# Side-chain swaps in a minibinder against a bacterial tRNA methyltransferase

The surface covered by the binder on its target, bacterial tRNA (cytidine(34)-2'-O)-methyltransferase, consisted mostly of loops, with a few helical residues and a small piece of strand. It mixed hydrophobic side chains with polar and charged ones. All structures and outcomes described here were computed from models of the interface, and none was measured.

Target sequence: MFHLALYHPEIPPNTGNIGRLCLGIGAALHVVHPIAFSMSDKAVRRAGLDYWKHVTIMEHDNEEAFWSWAHGRRVHLYSTHGKHPYTCCKYQKGDVLLFGRETLGLPKALIAEKSAWRIPFTGPIRSLNLSNAVSVVAYEALQQIQPALFTEEP

Starting binder, 91 residues: EEEFDEEGGDVYFFSNGKLMVPVQDVDPYNKKEVKKILREVLKVAKKYGVKPEDVYLLFEGVRVKLKKDENGNLIVIVETEDEEKEFPFDQ

Folding the sequences together gives this model.
């Protein structure tokens, strides 16, 4: 399907919610280490009841390991500083959607090198919650890749 | 897995000698509230042998941490993707 990758995620319930999303849409969850919590942490599991045993999870030891795995794949970055909205991105099967930390986002150097897509919002917030941001983008990608899911029933 | 208390700053995480505390429903630019949370978290940090400089408060879009000045006084650092602000931590 496609891949949802989290760069150094910081808050276990967000990671747990995204794992549930991945199961629901047939995506793989990627975690790029280092992180401050265990993926077996009960705060991660509490967000997703018993579904964790069914989630496809790939943990990458560091950024270099992630990029080695991602070599030859299409990788899309998301940042509040992106010039173009995420809806302008053309998504395909096997694409990797990379999201930054809840507090500091993706490294500025990485965004400068590879550029990023923006998730617009109009209210007086600093950023969307990570799990919400991922869900919004993932469903845009899903409807592009599997449009039949979004057609009216006959 | 049951040793953490989920109230106030709610969920405490330890990794590599660091204490990470997600914070909800608090403005990270409200110095009074941030200091109140830091006082509570620093009690937990001391209990587990974690230095103040290894304590982090995690907000959406903001990270709060501590450093020591030349005299050993604690300084609160409020960090975003774009900027960093400081203010003294009163005990």
């Amino acid at each position: 399907m496609f891949h949802l990758a989290l760069y150094h995620p910081e808050i276990p319930p967000n990671t747990g919610n995204i794992g549930r999303l991945c199961l629901g849409i047939g995506a793989a969850l990627h975690v790029v280490h280092p992180i401050a919590f265990s993926m077996s942490d009960k705060a991660v599991r509490r967000a997703g009841l018993d579904y964790w045993k069914h989630v496809t999870i790939m943990e990458h030891d560091n950024e270099e390991a992630f990029w080695s795995w991602a070599h030859g794949r299409r990788v899309h970055l998301y940042s509040t500083h992106g010039k173009h909205p995420y809806t302008c991105c053309k998504y395909q099967k096997g694409d990797v959607l990379l999201f930054g930390r809840e507090t500091l986002g993706l490294p500025k150097a990485l965004i400068a090198e590879k550029s990023a897509w923006r998730i617009p919002f109009t209210g007086p917030i600093r950023s969307l919650n990570l799990s919400n941001a991922v869900s919004v983008v993932a469903y845009e990608a899903l409807q592009q890749i599997q449009p039949a899911l979004f057609t009216e029933e006959p | 897995e049951e040793e953490f208390d989920e109230e106030g700053g709610d969920v405490y995480f330890f990794s590599n000698g660091k204490l990470m505390v997600p914070v909800q429903d608090v403005d990270p630019y409200n110095k009074k509230e941030v200091k109140k949370i830091l006082r509570e978290v620093l009690k937990v940090a001391k209990k587990y042998g974690v230095k103040p400089e290894d304590v982090y408060l995690l907000f959406e879009g903001v990270r709060v941490k501590l450093k020591k000045d030349e005299n050993g006084n604690l300084i609160v650092i409020v960090e975003t993707e774009d900027e960093e602000k400081e203010f003294p931590f009163d005990q």

The starting design had no reliably modelled position on the target. Each mutant was made from the best design so far and compared with it, and all swaps were in the binder.

## L58M

The L58M swap, in the binder's fourth strand, was expected to hurt. Methionine is about as hydrophobic as leucine but more flexible. Neither version docked reliably, so no contact could account for the difference.

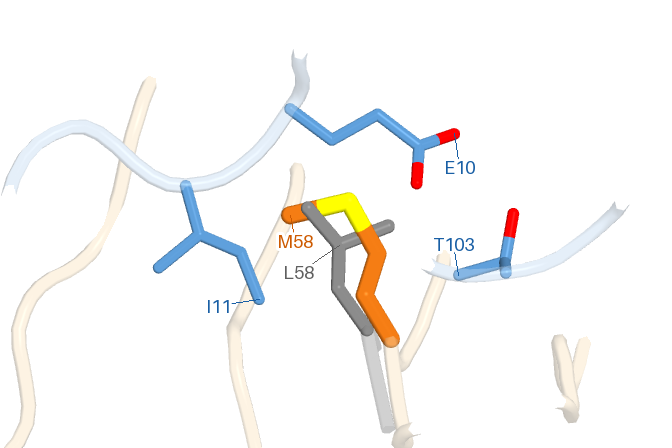
L58M near target Glu10, Ile11 and Thr103, with the old side chain in gray, the new one in orange and target residues in blue. These views use one predicted model apiece and draw its polar contacts as dashes; the description keeps to bonds found in a majority of the models.

## E79Y

With E79Y, predicted affinity fell. An aromatic ring replaced an acid in the sixth strand, but the binder's placement stayed too uncertain to explain the loss.

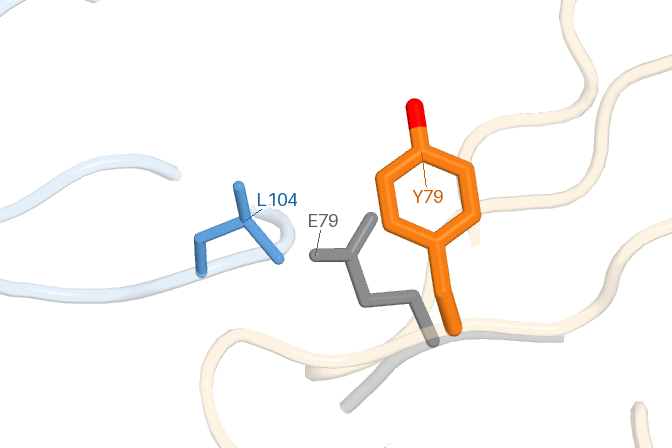
E79Y beside target Leu104.

## S15R

S15R left the modelled interaction about the same. It put a long, positive side chain in the second strand of a binder that still had no settled position. The swap was not kept.

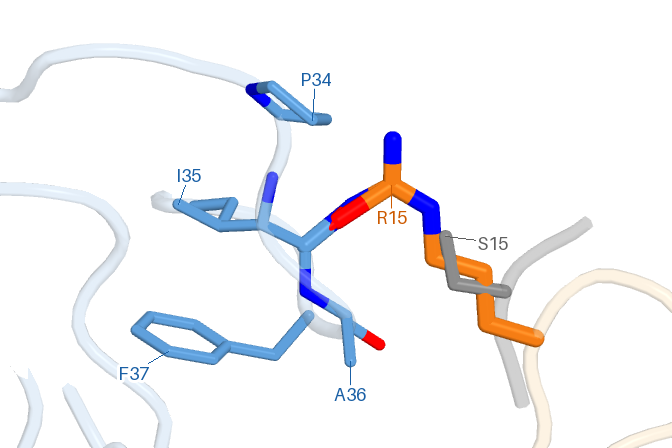
S15R with target Pro34, Ile35, Ala36 and Phe37.

## E1Y, P22K and D82E

The mutant combining E1Y, P22K and D82E was inferior by the score. All three swaps lay in loops. They came together and without a dependable pose, so none could be blamed individually.

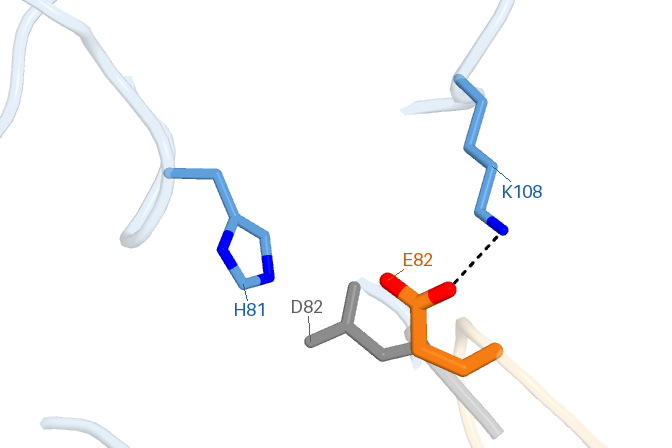
D82E near target His81 and Lys108.

## G61H

G61H brought a predicted loss. Histidine adds bulk and restricts a loop backbone more than glycine does, though the docking was too uncertain to show whether either mattered.

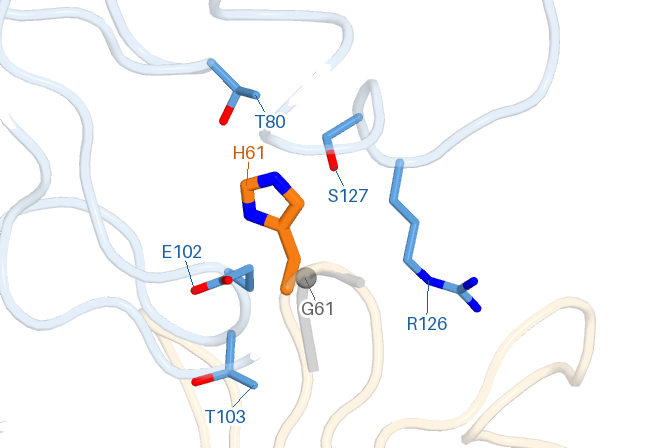
G61H among target Thr80, Glu102, Thr103, Arg126 and Ser127.

## E1Y, G61D and D82N

The modelled interaction got weaker with E1Y, G61D and D82N together. These loop swaps removed two acids and introduced another. Their effects could not be separated, and the pose remained unresolved.

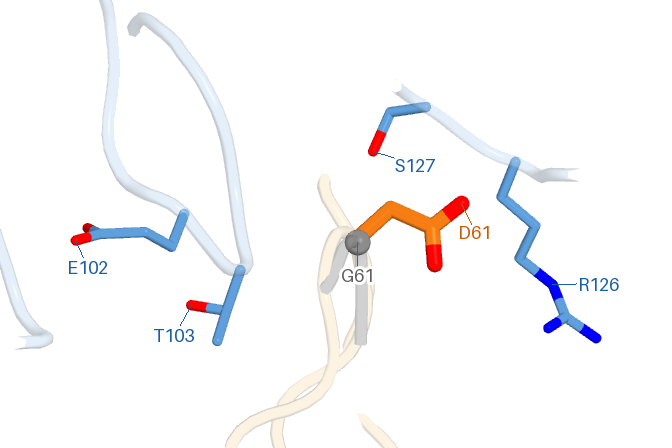
G61D with target Glu102, Thr103, Arg126 and Ser127.

## E60L

Predicted affinity dropped with E60L. The swap took away a loop side chain's charge and its ability to hydrogen-bond, but neither model gave trustworthy contacts to interpret.

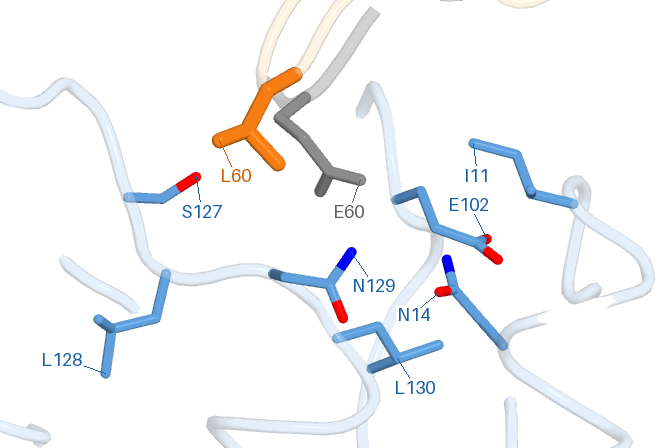
E60L among target Ile11, Asn14, Glu102 and Ser127 to Leu130.

## F13A

F13A made no appreciable difference to the prediction and was not retained. It removed an aromatic ring from the second strand. With the binder still unplaced, this said little about the ring's value at an interface.

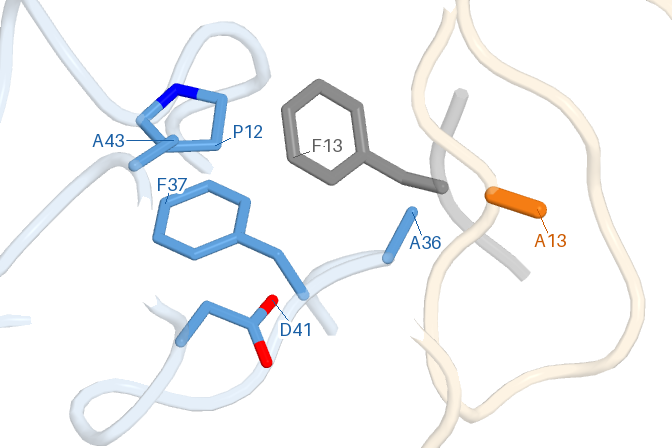
F13A near target Pro12, Ala36, Phe37, Asp41 and Ala43.

## E79D

The E79D mutant was about level with the starting design by the score. Shortening this sixth-strand acid preserved its charge and left the docking uncertain, and glutamate was kept.

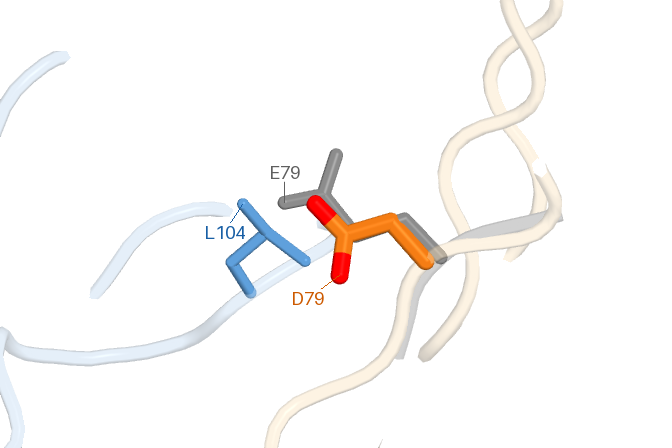
E79D beside target Leu104.

## S15M, E60N and T80V

Together, S15M, E60N and T80V were expected to hurt. The first lay in the second strand and the others in loops. No reliable contacts emerged to apportion the loss, and the starting design remained the best so far.

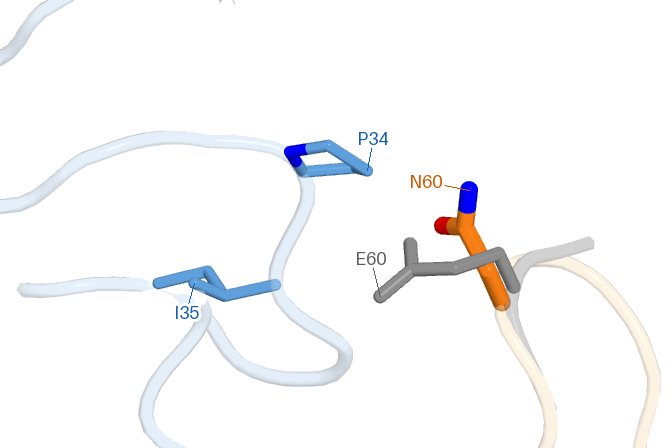
E60N with target Pro34 and Ile35, the old binder being overlaid on the new pose.

## E3K

E3K gave a predicted gain and was carried forward. The binder now adopted a pose in which contacts could be read, yet Lys3, in its first strand, had no consistent partner on the target. Reversing a charge in the acidic N-terminal stretch may have acted indirectly, but the contacts did not explain the gain.

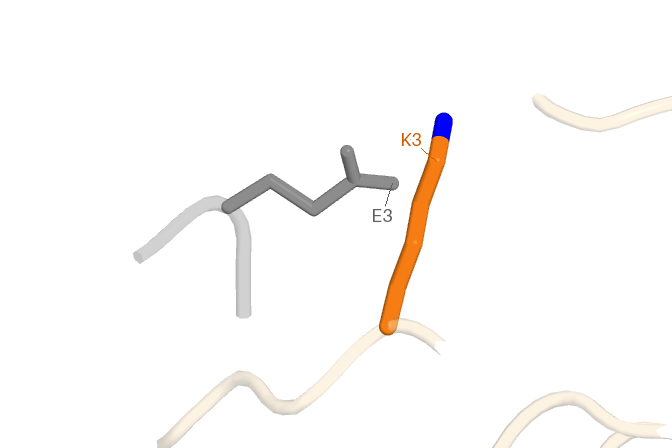
E3K, with the old binder overlaid on the new pose and no target residue close enough to draw.

## L58D

With L58D, predicted affinity fell sharply. Binder Leu58 had rested against target Glu10, Ile11 and Thr103, whereas the aspartate mutant no longer docked reliably. A carboxylate is costly to shield from water, and here it would also sit near the acidic Glu10, which plausibly made it a poor fit. The E3K design remained the best so far.

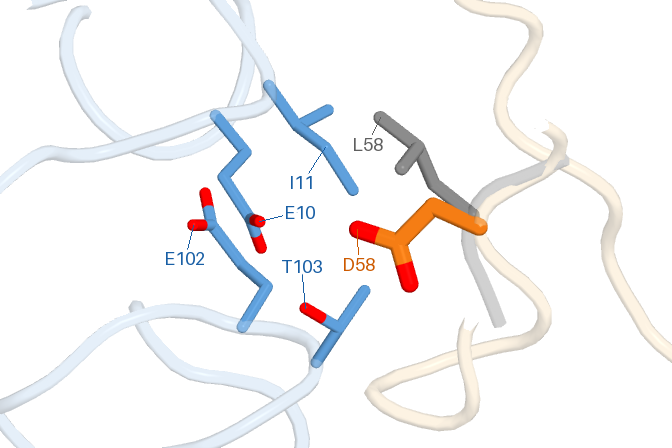
L58D with target Glu10, Ile11, Glu102 and Thr103, the mutant being overlaid on the earlier design's pose.

## R63L

The modelled interaction got stronger with R63L, which joined E3K in the best design so far. In the fifth strand, both arginine and leucine lay against target Thr103 and Leu104. Leucine probably suited this largely nonpolar patch because it offered hydrocarbon surface without a charge to accommodate. The gain came despite the loss of a salt bridge between binder Asp82 and target Lys108.

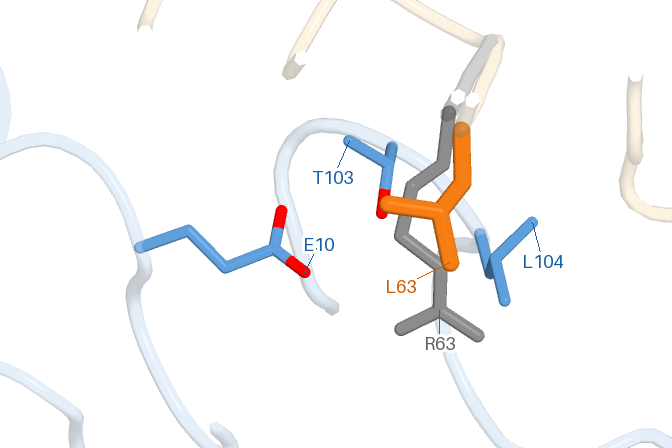
R63L with target Glu10, Thr103 and Leu104.

## M20Y

M20Y was superior by the score and was also kept. Met20, in the binder's third strand, had only grazed target Ala36, whereas tyrosine packed against it. Binder Phe13 also came into contact with target Ala36 and Phe37. The broad, rigid ring may have helped seat this part of the binder on the hydrophobic target loop.

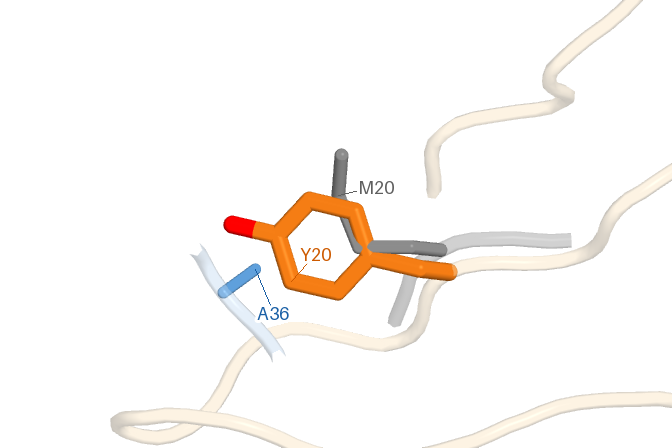
M20Y beside target Ala36.

## S15K

S15K caused a large predicted loss and was discarded. Binder Ser15 had touched target Ala36 and hydrogen-bonded to its backbone. Lysine bonded to the backbone of target Ile35 instead and lay against both residues. Elsewhere, a backbone hydrogen bond between binder Glu60 and target Arg126 disappeared.

The longer side chain may have displaced the binder from a close fit. Arginine, which is also long, had been neutral here, but that was before there was a settled pose to disturb.

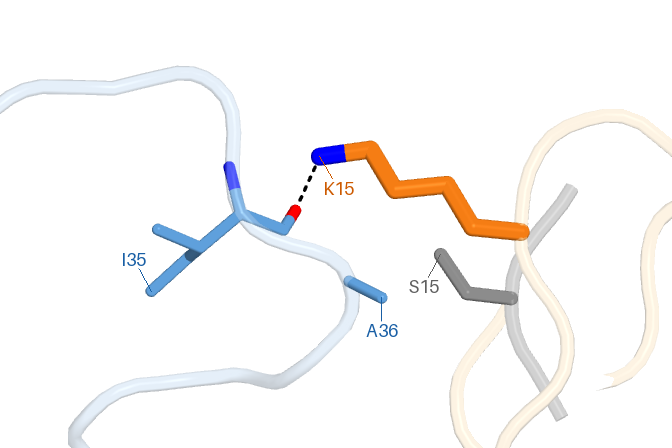
S15K with target Ile35 and Ala36.

## N71D

Predicted affinity was essentially unchanged by N71D, and the swap was not adopted. Neither asparagine nor aspartate in this binder loop engaged the target consistently, which fitted the lack of an effect.

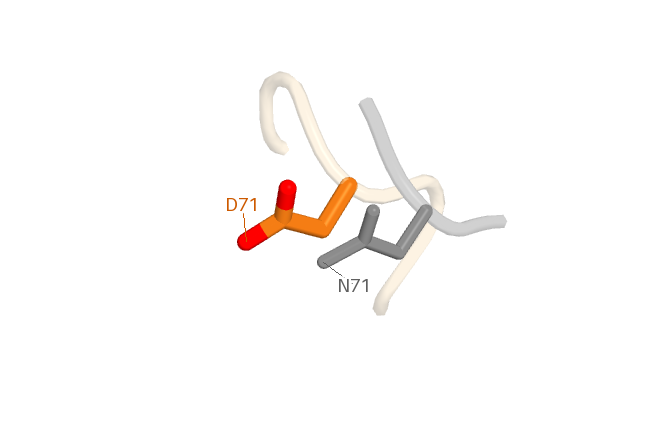
N71D, with no target residue close enough to draw.

## Y29F, L58P and V62A

The combination of Y29F, L58P and V62A was expected to help, and it became the best design so far. Binder Phe29, in a loop, lay against target Arg126 as tyrosine had. Pro58, in the fourth strand, kept leucine's contact with target Glu10 but gave up Ile11 and Thr103. In the fifth strand, Val62 had formed a backbone-to-backbone hydrogen bond with target Thr103, while Ala62 only brushed Glu102 and Thr103.

Other contacts shifted too. Binder Pro22 met target Pro12, binder Gln24 met target Ile11, and binder Asp27 formed a salt bridge with target Arg126. Binder Glu60 lost its backbone hydrogen bond to that arginine, and binder Leu63 left target Leu104. The smaller side chains may have let the binder resettle, but no single swap could be credited.

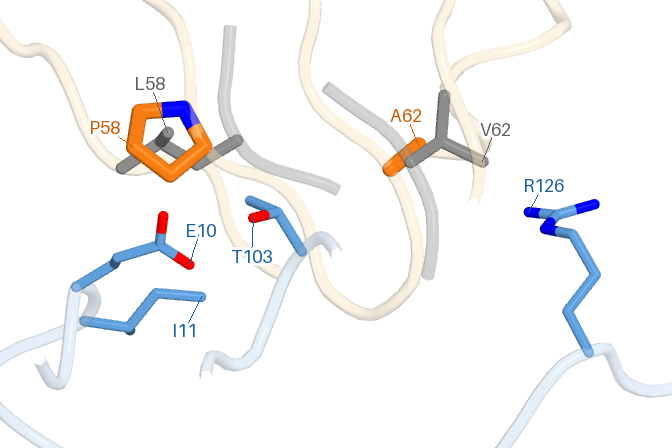
L58P and V62A with target Glu10, Ile11, Thr103 and Arg126.

## G61P

G61P weakened the modelled interaction and was not kept. Binder Gly61 had made a backbone-to-backbone hydrogen bond with target Glu102, whereas proline leaned on target Arg126. That arginine exchanged its salt bridge with binder Asp27 for one with Glu83, and it came close to the binder's similarly charged Lys85. An unfavorable approach between binder Glu60 and target Glu102 was relieved, but the net result was still a loss.

Proline lacks an amide hydrogen and stiffens the backbone. Given the earlier loss with histidine, this loop probably depended on glycine's small size and flexibility.

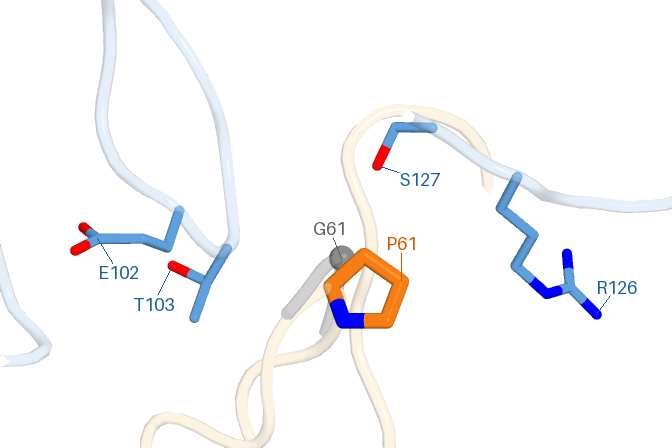
G61P with target Glu102, Thr103, Arg126 and Ser127.

## The final design

The best design overall carried E3K, M20Y, Y29F, L58P, V62A and R63L. It was far superior to the start by the score, and its interface was predicted with confidence.

Final binder sequence: EEKFDEEGGDVYFFSNGKLYVPVQDVDPFNKKEVKKILREVLKVAKKYGVKPEDVYLPFEGALVKLKKDENGNLIVIVETEDEEKEFPFDQ

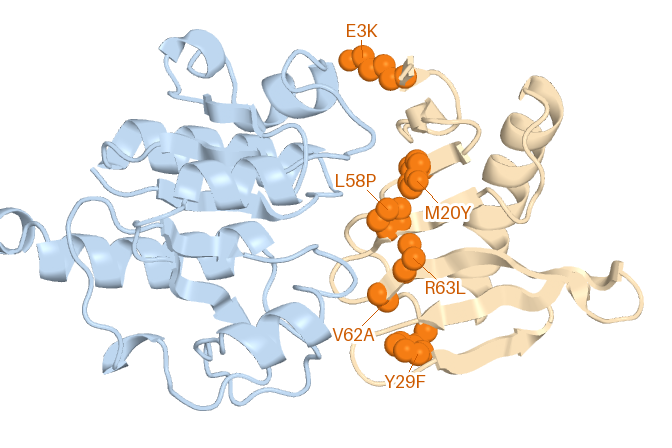
The whole final complex, with the target in pale blue, the binder in pale orange and side chains that differ from the start as orange spheres.

## What the predictions favored on this target

The predictions favored hydrophobic cover for the target's nonpolar patches. Binder Phe13 lay on target Pro12, Ala36 and Phe37, with the aromatic Tyr20 and the small Ser15 also against Ala36. Binder Pro22 and Gln24 covered target Ile11 to Pro13. Uncharged, nonpolar residues suited binder position 58, by target Glu10, and position 63, by target Thr103.

Polar contacts completed the modelled interface. Binder Gly61 paired with the backbone of target Glu102. Binder Glu60 hydrogen-bonded to target Asn14 and the Leu130 backbone, despite its proximity to the acidic Glu102. Target Arg126 took an acid and a ring, binder Asp27 and Phe29. Binder Glu79 rested on target Leu104, while binder Glu81 and Asp82 supplied hydrogen bonds around target Thr80, His81 and Lys108. Many of these binder residues were never varied alone, so their preferences remained inferences.

Lysine was favored at binder position 3, although it had no steady target partner. The predictions argued most strongly against aspartate at binder position 58 and lysine at position 15, and also against replacing the glycine at position 61.